# Substitutions in a nanobody against a DUF1499 protein

A helical tryptophan marks the binding site on this DUF1499 domain-containing protein from Thermoactinomycetaceae. Around it lie hydrophobic loops and a positively charged stretch of helix.

Target sequence: MSGMKRFFSGITETGEHAAETDLKTHYYRARAAEAGERLLQLPKQNPSFKLIHYDQERGEVMFEYKNALGLTHDIVVTIFSITPIRSAVDIHAAIRGRIFDFGWNRKIVRLIYAHLNQTLTTESGA

Starting nanobody: QVQLQESGGGLVQAGDSLRLSCAASGRTFNIWLMGWFRQAPGKEREFVAASADGNDVADSVKGRFTISRNNAKNTVYLQMNSLKPEDTAVYYCVAVVRDSDDDDDLADLIAYWGQGTQVTVSS

Here is the predicted structure of the unmutated complex.
């Protein structure tokens, strides 16, 4: 079995079983609505992000991110209610129209989690 | 705070080869990626090739163009083989740089562009 992994894929997703810690699902002591509200503030702190849509019922916040080369990434942040006071957050980032993201998708994931980590209480995984 | 100097452009015949060079100077220790874009008349600037943790080229030039980098000289090269009239464009070097001296991997990334070098491929 080949362990060859493209570091420049056009899509990056977080998940419970991600090999890299940065890409594992992050958990917060927060209601899903509170986590959503914190994400809505992200473009104010980082203007490279543009809020496209917040679907509170689905727990989805959608952004565009414009990178330094002027290329657009499409971002979906998904918020799962684990308990009434505990939420999980996953991120999907994709460079638009390309399969080579220059490593930017991973940086975008880290920027979003850094924002949440600064504004919410983090918790260990499920 | 990074300056880019391109060289190697010119007028060639279809089927010929050219090698573009781009040397970076200034605060080069913060360079995250170097690469090439091109812009043909009346078209938008388009990705050609980049070198970061690995190398990639656009599908339209794959098999004909190769990117390489000499990290000691902070220089990136674009080897262009089997040139076609459709490759006619101004070729721009780009360097993407972290906007921080302390190796902060959450720092903003800033693109610096060269002035461009003309490549013209006649049939």
């Amino acid at each position: 079995m080949s362990g060859m992994k493209r570091f420049f894929s056009g899509i990056t997703e977080t998940g419970e079983h991600a090999a890299e810690t940065d890409l594992k699902t992050h958990y917060y002591r927060a209601r899903a609505a509170e986590a959503g509200e914190r994400l809505l503030q992200l473009p104010k702190q980082n203007p490279s992000f543009k809020l496209i849509h917040y679907d509170q019922e689905r727990g989805e916040v959608m952004f565009e991110y414009k990178n330094a080369l002027g290329l657009t990434h499409d971002i979906v942040v998904t918020i799962f209610s684990i308990t009434p006071i505990r939420s999980a957050v996953d991120i999907h980032a994709a460079i638009r129209g390309r399969i080579f993201d220059f490593g930017w998708n991973r940086k975008i994931v880290r920027l979003i989690y850094a924002h949440l980590n600064q504004t919410l209480t983090t918790e260990s995984g499920a | 705070q990074v300056q880019l100097q391109e060289s190697g452009g010119g007028l060639v015949q279809a089927g010929d080869s050219l090698r573009l060079s781009c040397a970076a100077s200034g605060r080069t220790f913060n360079i995250w990626l170097m690469g090439w874009f091109r812009q043909a008349p009346g078209k938008e600037r388009e990705f050609v090739a980049a070198s970061a943790d690995g190398n990639d080229v656009a599908d339209s030039v794959k098999g004909r163009f190769t990117i390489s980098r000499n990290n000691a000289k902070n220089t990136v090269y674009l080897q262009m083989n089997s040139l076609k009239p459709e490759d006619t464009a101004v070729y721009y070097c780009v360097a993407v740089v972290r906007d921080s001296d302390d190796d902060d991997d959450l720092a903003d990334l800033i693109a610096y562009w060269g002035q461009g070098t003309q490549v013209t491929v006649s049939s």

All structures and outcomes here are computed predictions, and real binding may differ. Residues are numbered sequentially along each chain, not by an antibody scheme.

Initially, the nanobody's binding loops CDR1 and CDR2 meet the target loop bearing Phe100 and Phe102. CDR3 lies against target Trp104, Lys107, Arg110 and Leu111, and joins the framework around target Leu69. Each design is made from, and compared with, the best so far, called the working design.

## Asp56 to Trp

Problem: Asp56 in CDR2 rests against target Phe100. How does Trp fare there?

Solution: Predicted binding is improved, and Trp56 enters the working design. The pose shifts, and the indole reaches both target Phe100 and Phe102. An aromatic ring probably suits these nonpolar neighbours better than a carboxylate does.

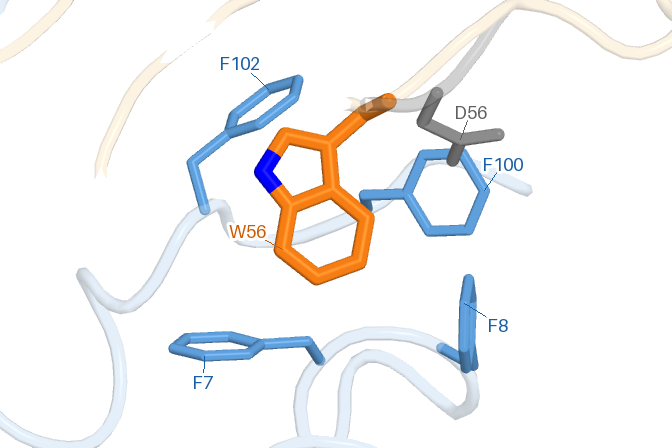
Asp56 to Trp near target Phe100 and Phe102, with the old side chain gray, the new one orange and target residues blue. Each close-up shows one of several predicted models, with close polar atoms joined by dashes; some don't hold up in repeat predictions, and the text doesn't count them.

## Ala107 to Gln

Problem: Ala107 in CDR3 makes a backbone hydrogen bond with target Lys107. What does Gln do?

Solution: The design is predicted to bind more weakly. Gln finds no lasting partner, and both this position and binder Asp105 lose their backbone bonds to target Lys107. A longer side chain may prevent the loop's close approach.

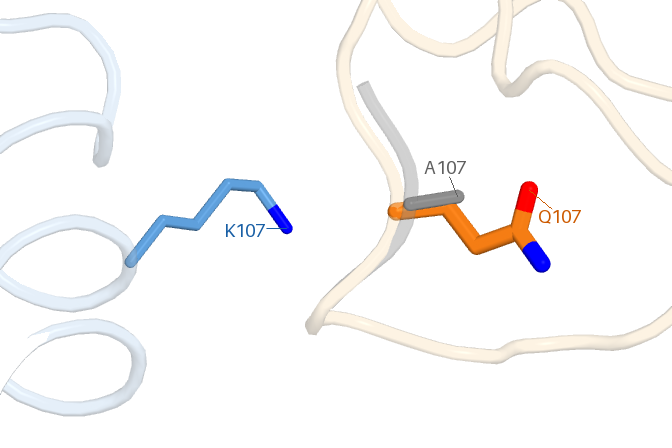
Ala107 to Gln beside target Lys107.

## Leu106 to Lys

Problem: Leu106 in CDR3 lies against target Arg110 and Leu111. What happens with Lys?

Solution: Predicted binding is reduced. Lys only grazes target Lys107, Leu111 and Ala114, although binder Asp108 gains hydrogen bonds to target Asn46, Ser48 and Tyr65. These apparently cannot repay the lost hydrophobic packing.

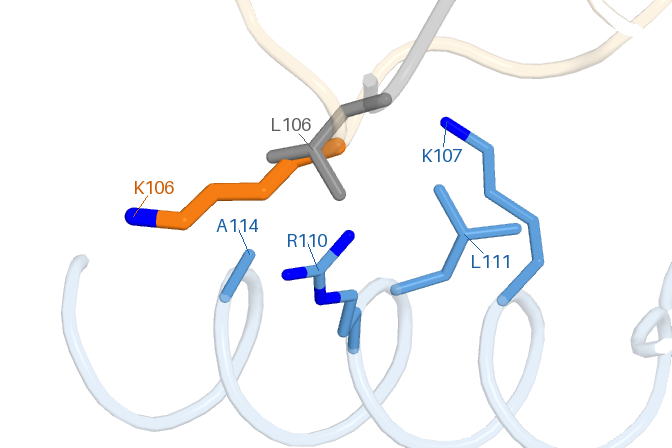
Leu106 to Lys with target Lys107, Arg110, Leu111 and Ala114.

## Trp32 to Ile

Problem: In the working design, Trp32 of CDR1 contacts target Gly103 and Trp104. How does Ile compare?

Solution: The result is a poorer predicted binder. Ile has no persistent target contact, though binder Leu106 gains a backbone hydrogen bond to target Lys107. The position seems to need the indole's reach.

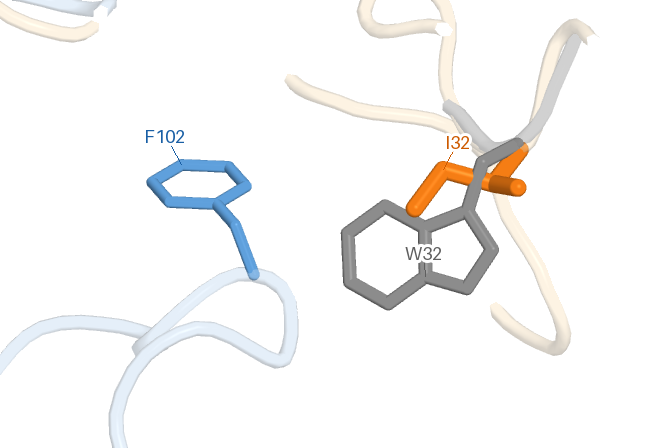
Trp32 to Ile near target Phe102, with the old binder laid onto the new pose.

## Leu109 to Phe

Problem: Leu109 in CDR3 sits against target Trp104 and Lys107. What is the effect of Phe?

Solution: The substitution is predicted to be damaging. Phe keeps the same partners, but the pose shifts and binder Trp32 leaves target Gly103. Fitting the larger ring may displace other parts of the interface.

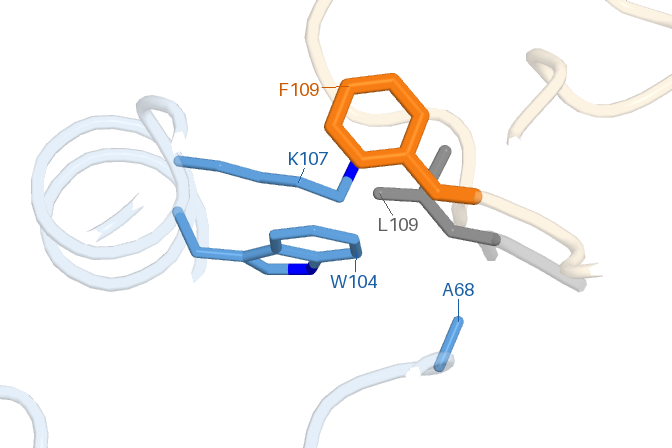
Leu109 to Phe with target Ala68, Trp104 and Lys107.

## Asp108 to Glu and Leu109 to Asn

Problem: In CDR3, Asp108 brushes target Asn46, while Leu109 contacts target Trp104 and Lys107. What follows when they become Glu and Asn?

Solution: Predicted binding is greatly reduced. Glu108 hydrogen-bonds to target Tyr65, and Asn109 retains only target Trp104. The pose moves, and binder Asp105 loses its backbone bond to target Lys107. Looser contact with that lysine may matter, but neither substitution can be blamed alone.

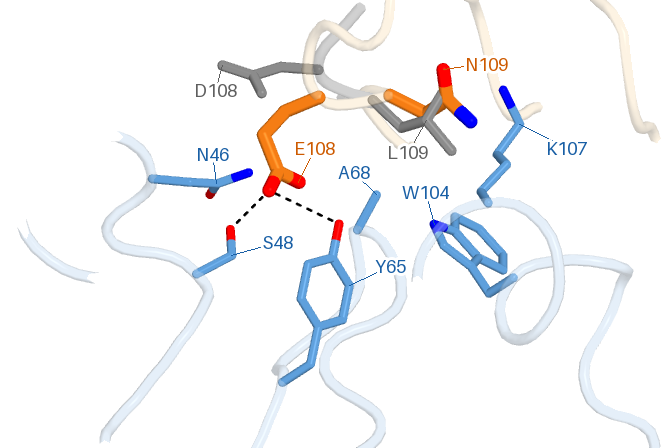
Asp108 to Glu and Leu109 to Asn with target Asn46, Tyr65, Trp104 and Lys107.

## Asp105 to Tyr

Problem: Asp105 in CDR3 lies against target Arg110, forms a salt bridge with it, and has a backbone hydrogen bond to target Lys107. What does Tyr change?

Solution: By the model, this design is less likely to bind. Tyr preserves the packing and the backbone bond but not the salt bridge, which suggests that the negative charge matters.

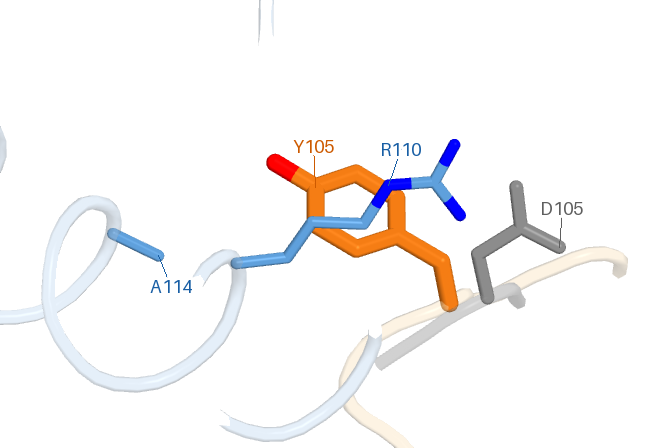
Asp105 to Tyr near target Arg110 and Ala114.

## Trp56 to Asp and Asp108 to Asn

Problem: Trp56 in CDR2 covers target Phe100 and Phe102, and Asp108 in CDR3 grazes target Asn46. How do Asp56 and Asn108 fare together?

Solution: The design is predicted to bind far more weakly. Asp56 forms a salt bridge with target Arg98 but loses target Phe102. In the shifted pose, binder Asp105 and Ala107 lose their backbone bonds to target Lys107, and binder Trp113 leaves target Leu69. Undoing the Trp56 gain probably explains part of the decline; the share of Asn108 is unknown.

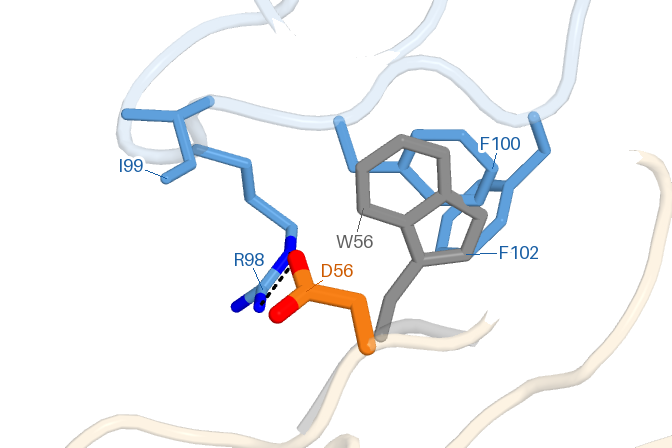
Trp56 to Asp near target Arg98, Phe100 and Phe102, with the old binder laid onto the new pose.

## Val57 to Thr and Ala111 to Pro

Problem: Val57 in CDR2 skims target Phe100, and Ala111 in CDR3 meets target Ala68. What happens with Thr and Pro, respectively?

Solution: The pair is predicted to be very damaging. Thr57 has no stable contact, Pro111 still meets target Ala68, and binder Asp105 gains a salt bridge to target Arg106. These contacts do not explain so large a loss, though proline might constrain the loop.

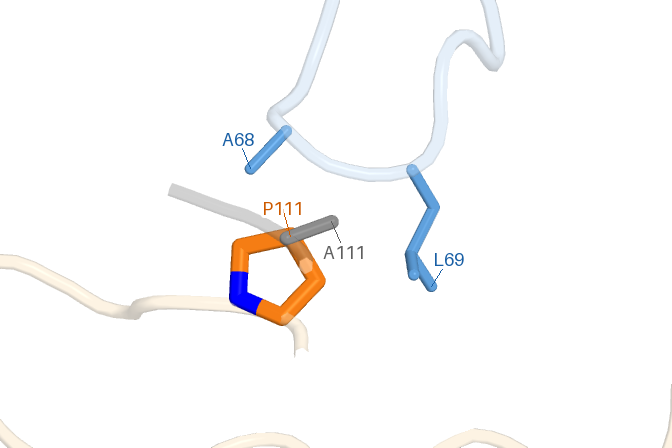
Ala111 to Pro beside target Ala68 and Leu69.

## Val94 to Ala and Val96 to Trp

Problem: Both CDR3 valines contact target Leu69, and Val96 also meets target Trp104. What comes of shrinking Val94 to Ala and enlarging Val96 to Trp?

Solution: This is a much poorer predicted binder. It cannot be placed reliably on the target, so its contacts are unknown. A cavity at Ala94, crowding by Trp96, or both could be responsible.

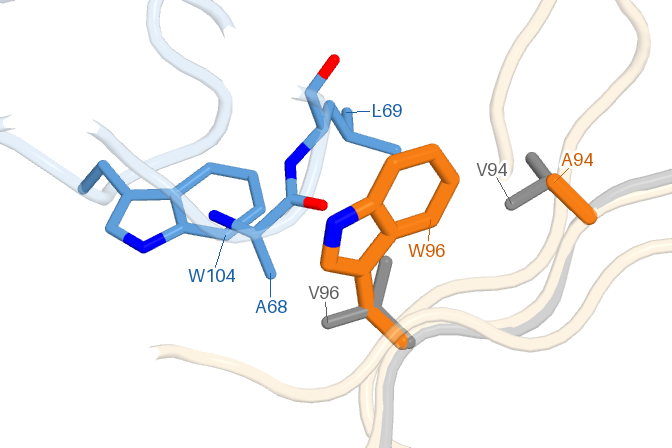
Val94 to Ala and Val96 to Trp, laid onto the earlier design's pose, with target Ala68, Leu69 and Trp104.

## Leu33 to Ala and Ala111 to Met

Problem: Leu33 in CDR1 touches target Phe102, and Ala111 in CDR3 touches target Ala68. What do Ala33 and Met111 do?

Solution: Binding becomes far less likely, by the model, and no trustworthy pose emerges. Ala33 may remove useful packing and Met111 may be too bulky, but their effects cannot be separated.

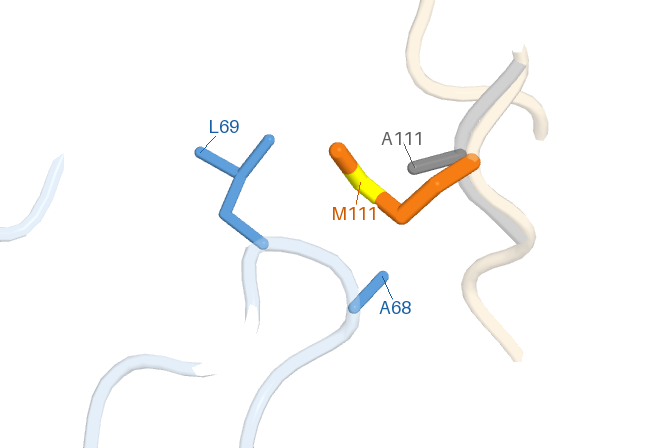
Ala111 to Met, laid onto the earlier design's pose, with target Ala68 and Leu69.

## Leu106 to Asp

Problem: Binder Leu106 contacts target Leu111 and the positively charged Arg110. How does Asp fare here?

Solution: Predicted binding is reduced. Asp only brushes target Lys107 and Leu111, forming no salt bridge. Elsewhere, binder Phe37 reaches target Leu71 and binder Trp32 leaves target Gly103. Since either charge does worse than Leu, nonpolar packing appears to be this position's role.

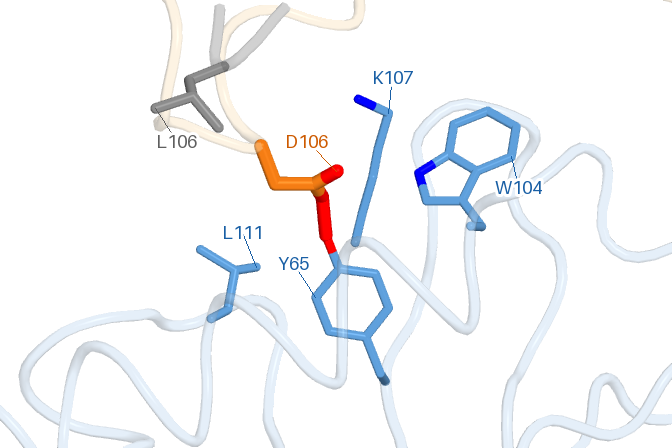
Leu106 to Asp near target Lys107 and Leu111, with the old binder laid onto the new pose.

## Trp32 to Ile and Leu33 to Ile

Problem: In CDR1, Trp32 meets target Gly103 and Trp104, and Leu33 meets target Phe102. What if both become Ile?

Solution: Weaker binding is predicted. Ile32 loses steady contact, while Ile33 touches target Phe100 and Phe102. The pose shifts, giving binder Phe37 and Ala50 new contacts but pulling Trp56 off target Phe102, and Val94 and Val96 off target Leu69. Ile32 is unfavourable alone, so it probably contributes here.

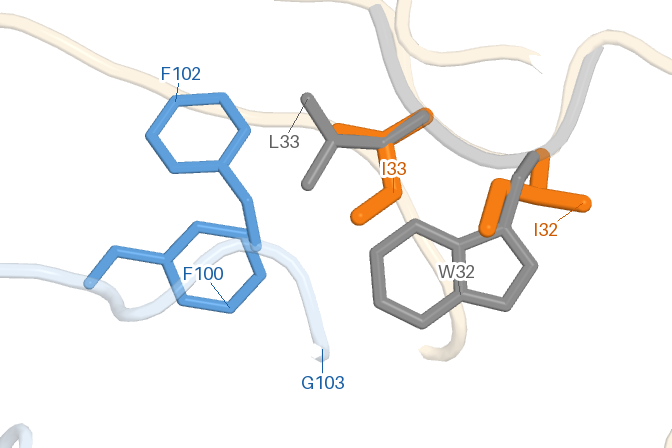
Trp32 to Ile and Leu33 to Ile near target Phe100, Phe102 and Gly103, with the old binder laid onto the new pose.

## Leu109 to Asp

Problem: Binder Leu109 rests against target Trp104 and Lys107. What is the effect of Asp?

Solution: The design is predicted to bind more tightly, and Asp109 joins Trp56 in the working design. Asp stays against target Trp104, hydrogen-bonds to it and forms a salt bridge with target Lys107. This apparently outweighs the costs: binder Trp32 leaves target Gly103, binder Asp105 loses its backbone bond, and binder Arg98 lies near the like-charged Lys107. A short carboxylate can complement both the indole and the lysine, whereas Leu, Phe and Asn lack the charge.

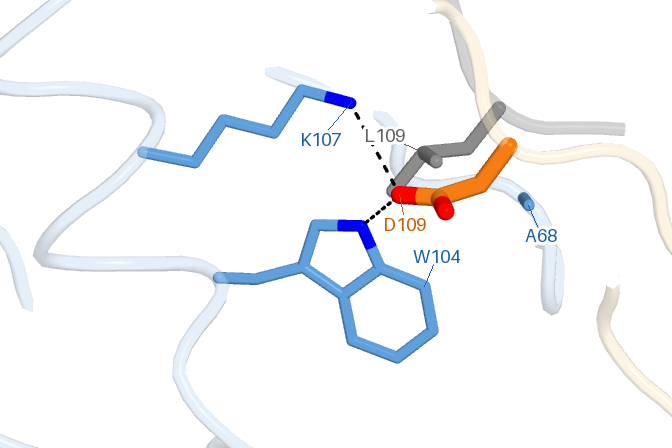
Leu109 to Asp with target Ala68, Trp104 and Lys107.

## Asp108 to Asn and Ile110 to Gln

Problem: In CDR3, Asp108 now grazes target Lys107, and Ile110 grazes target Ala68. How do Asn108 and Gln110 compare?

Solution: Together they make a poorer predicted binder. Both keep the same faint contacts, so the interface offers no clear explanation.

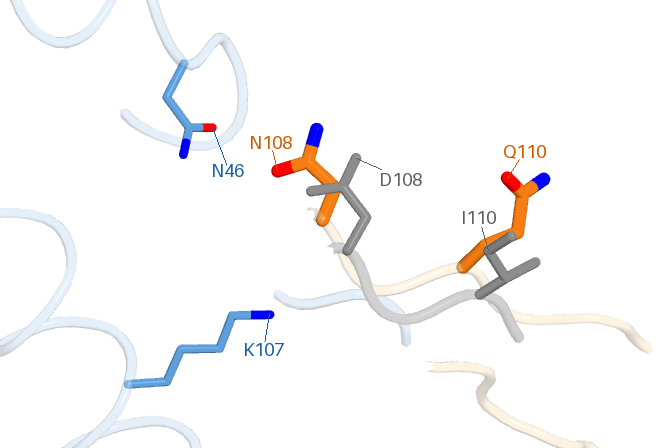
Asp108 to Asn and Ile110 to Gln with target Asn46 and Lys107.

## Ile110 to Gln

Problem: Binder Ile110 lightly touches target Ala68. What does Gln do on its own?

Solution: It is predicted to be damaging, even without Asn108. The marginal contact is unchanged and does not explain why; perhaps the branched Ile helps shape CDR3.

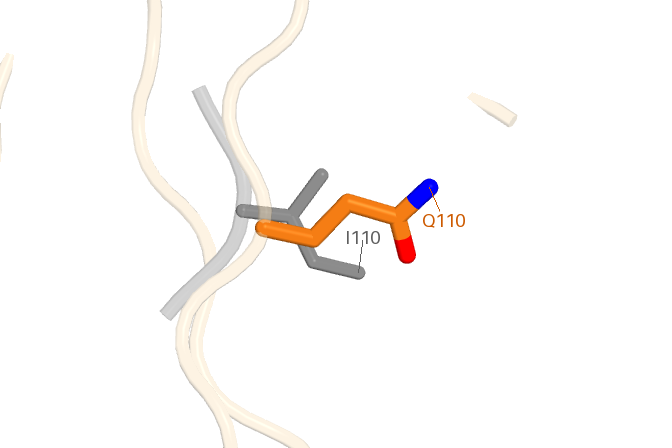
Ile110 to Gln, with no target residue close enough to draw.

## Asp53 to Tyr and Gly54 to Arg

Problem: Neither Asp53 nor Gly54 in CDR2 has a lasting target contact. What happens with Tyr53 and Arg54?

Solution: The pair is predicted to be advantageous, and both enter the working design. Tyr53 skims target Phe102 and Gly103, while Arg54 has no steady partner. Binder Phe47 gains target Phe100, while binder Trp32 and Phe37 lose target Phe102 and Leu71, respectively. The fit around the aromatic loop may improve, but the contacts are inconclusive and neither substitution earns sole credit.

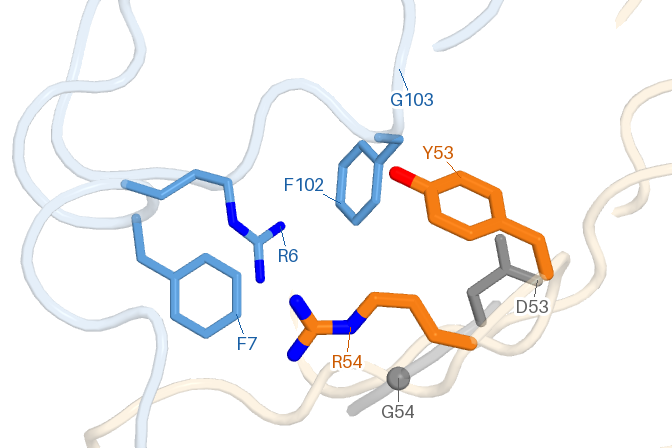
Asp53 to Tyr and Gly54 to Arg with target Arg6, Phe7, Phe102 and Gly103.

## Asp59 to Asn and Leu106 to Gly

Problem: Asp59 in CDR2 has no regular target partner, and Leu106 in CDR3 contacts target Arg110 and Leu111. What follows from Asn59 and Gly106?

Solution: Predicted binding is sharply reduced. Asn59 remains unengaged, and Gly106 scarcely reaches target Leu111. Losing the leucine is a plausible cause, given the Lys and Asp results there, although Asn59 may contribute.

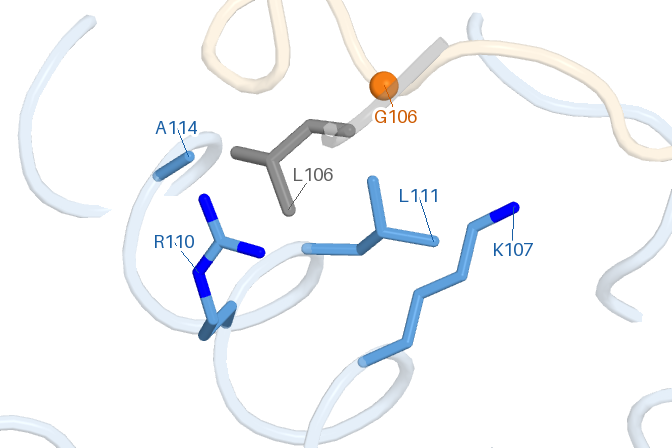
Leu106 to Gly with target Lys107, Arg110, Leu111 and Ala114.

## The final design and what the target wants

The best design overall carries Asp53 to Tyr, Gly54 to Arg, Asp56 to Trp and Leu109 to Asp. It is a far better predicted binder than the start, with a confidently modelled interface.

Final nanobody: QVQLQESGGGLVQAGDSLRLSCAASGRTFNIWLMGWFRQAPGKEREFVAASAYRNWVADSVKGRFTISRNNAKNTVYLQMNSLKPEDTAVYYCVAVVRDSDDDDDLADDIAYWGQGTQVTVSS

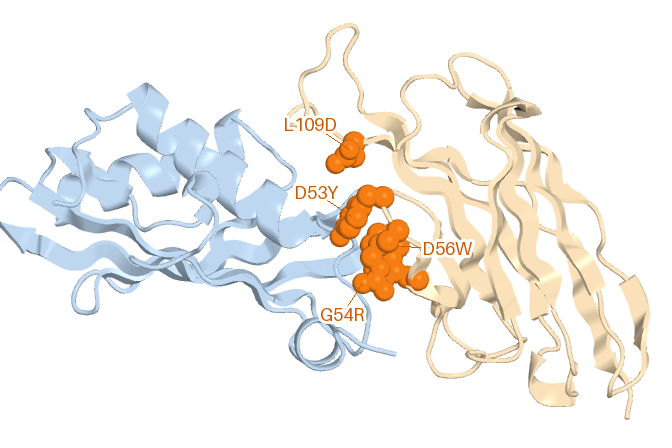
The final complex, with the target pale blue, the binder pale orange and side chains that differ from the start as orange spheres.

The predictions favor large aromatic side chains at binder positions 56 and 32, facing target Phe100, Phe102 and Trp104. Binder Leu33, Phe47 and Ala50 add nonpolar contact with target Phe102, and Tyr53 and Arg54 are favored as a pair. Along the target helix, the preferred binder residues are Asp109 for Trp104 and Lys107, Asp105 for Arg110, hydrophobic Leu106 for Arg110 and Leu111, and small Ala107 for a backbone bond to Lys107. Binder Phe37, Val94, Val96 and Trp113 give target Leu69 a hydrophobic seat, with binder Ala111 against target Ala68.

In the binder, the predictions argue against charge at 106, losing the acid at 105, more bulk at 107 or 109, shrinking Trp32, and Gln at 110. They also counsel caution at Leu33, Val94, Val96 and Ala111, although that evidence comes only from paired substitutions.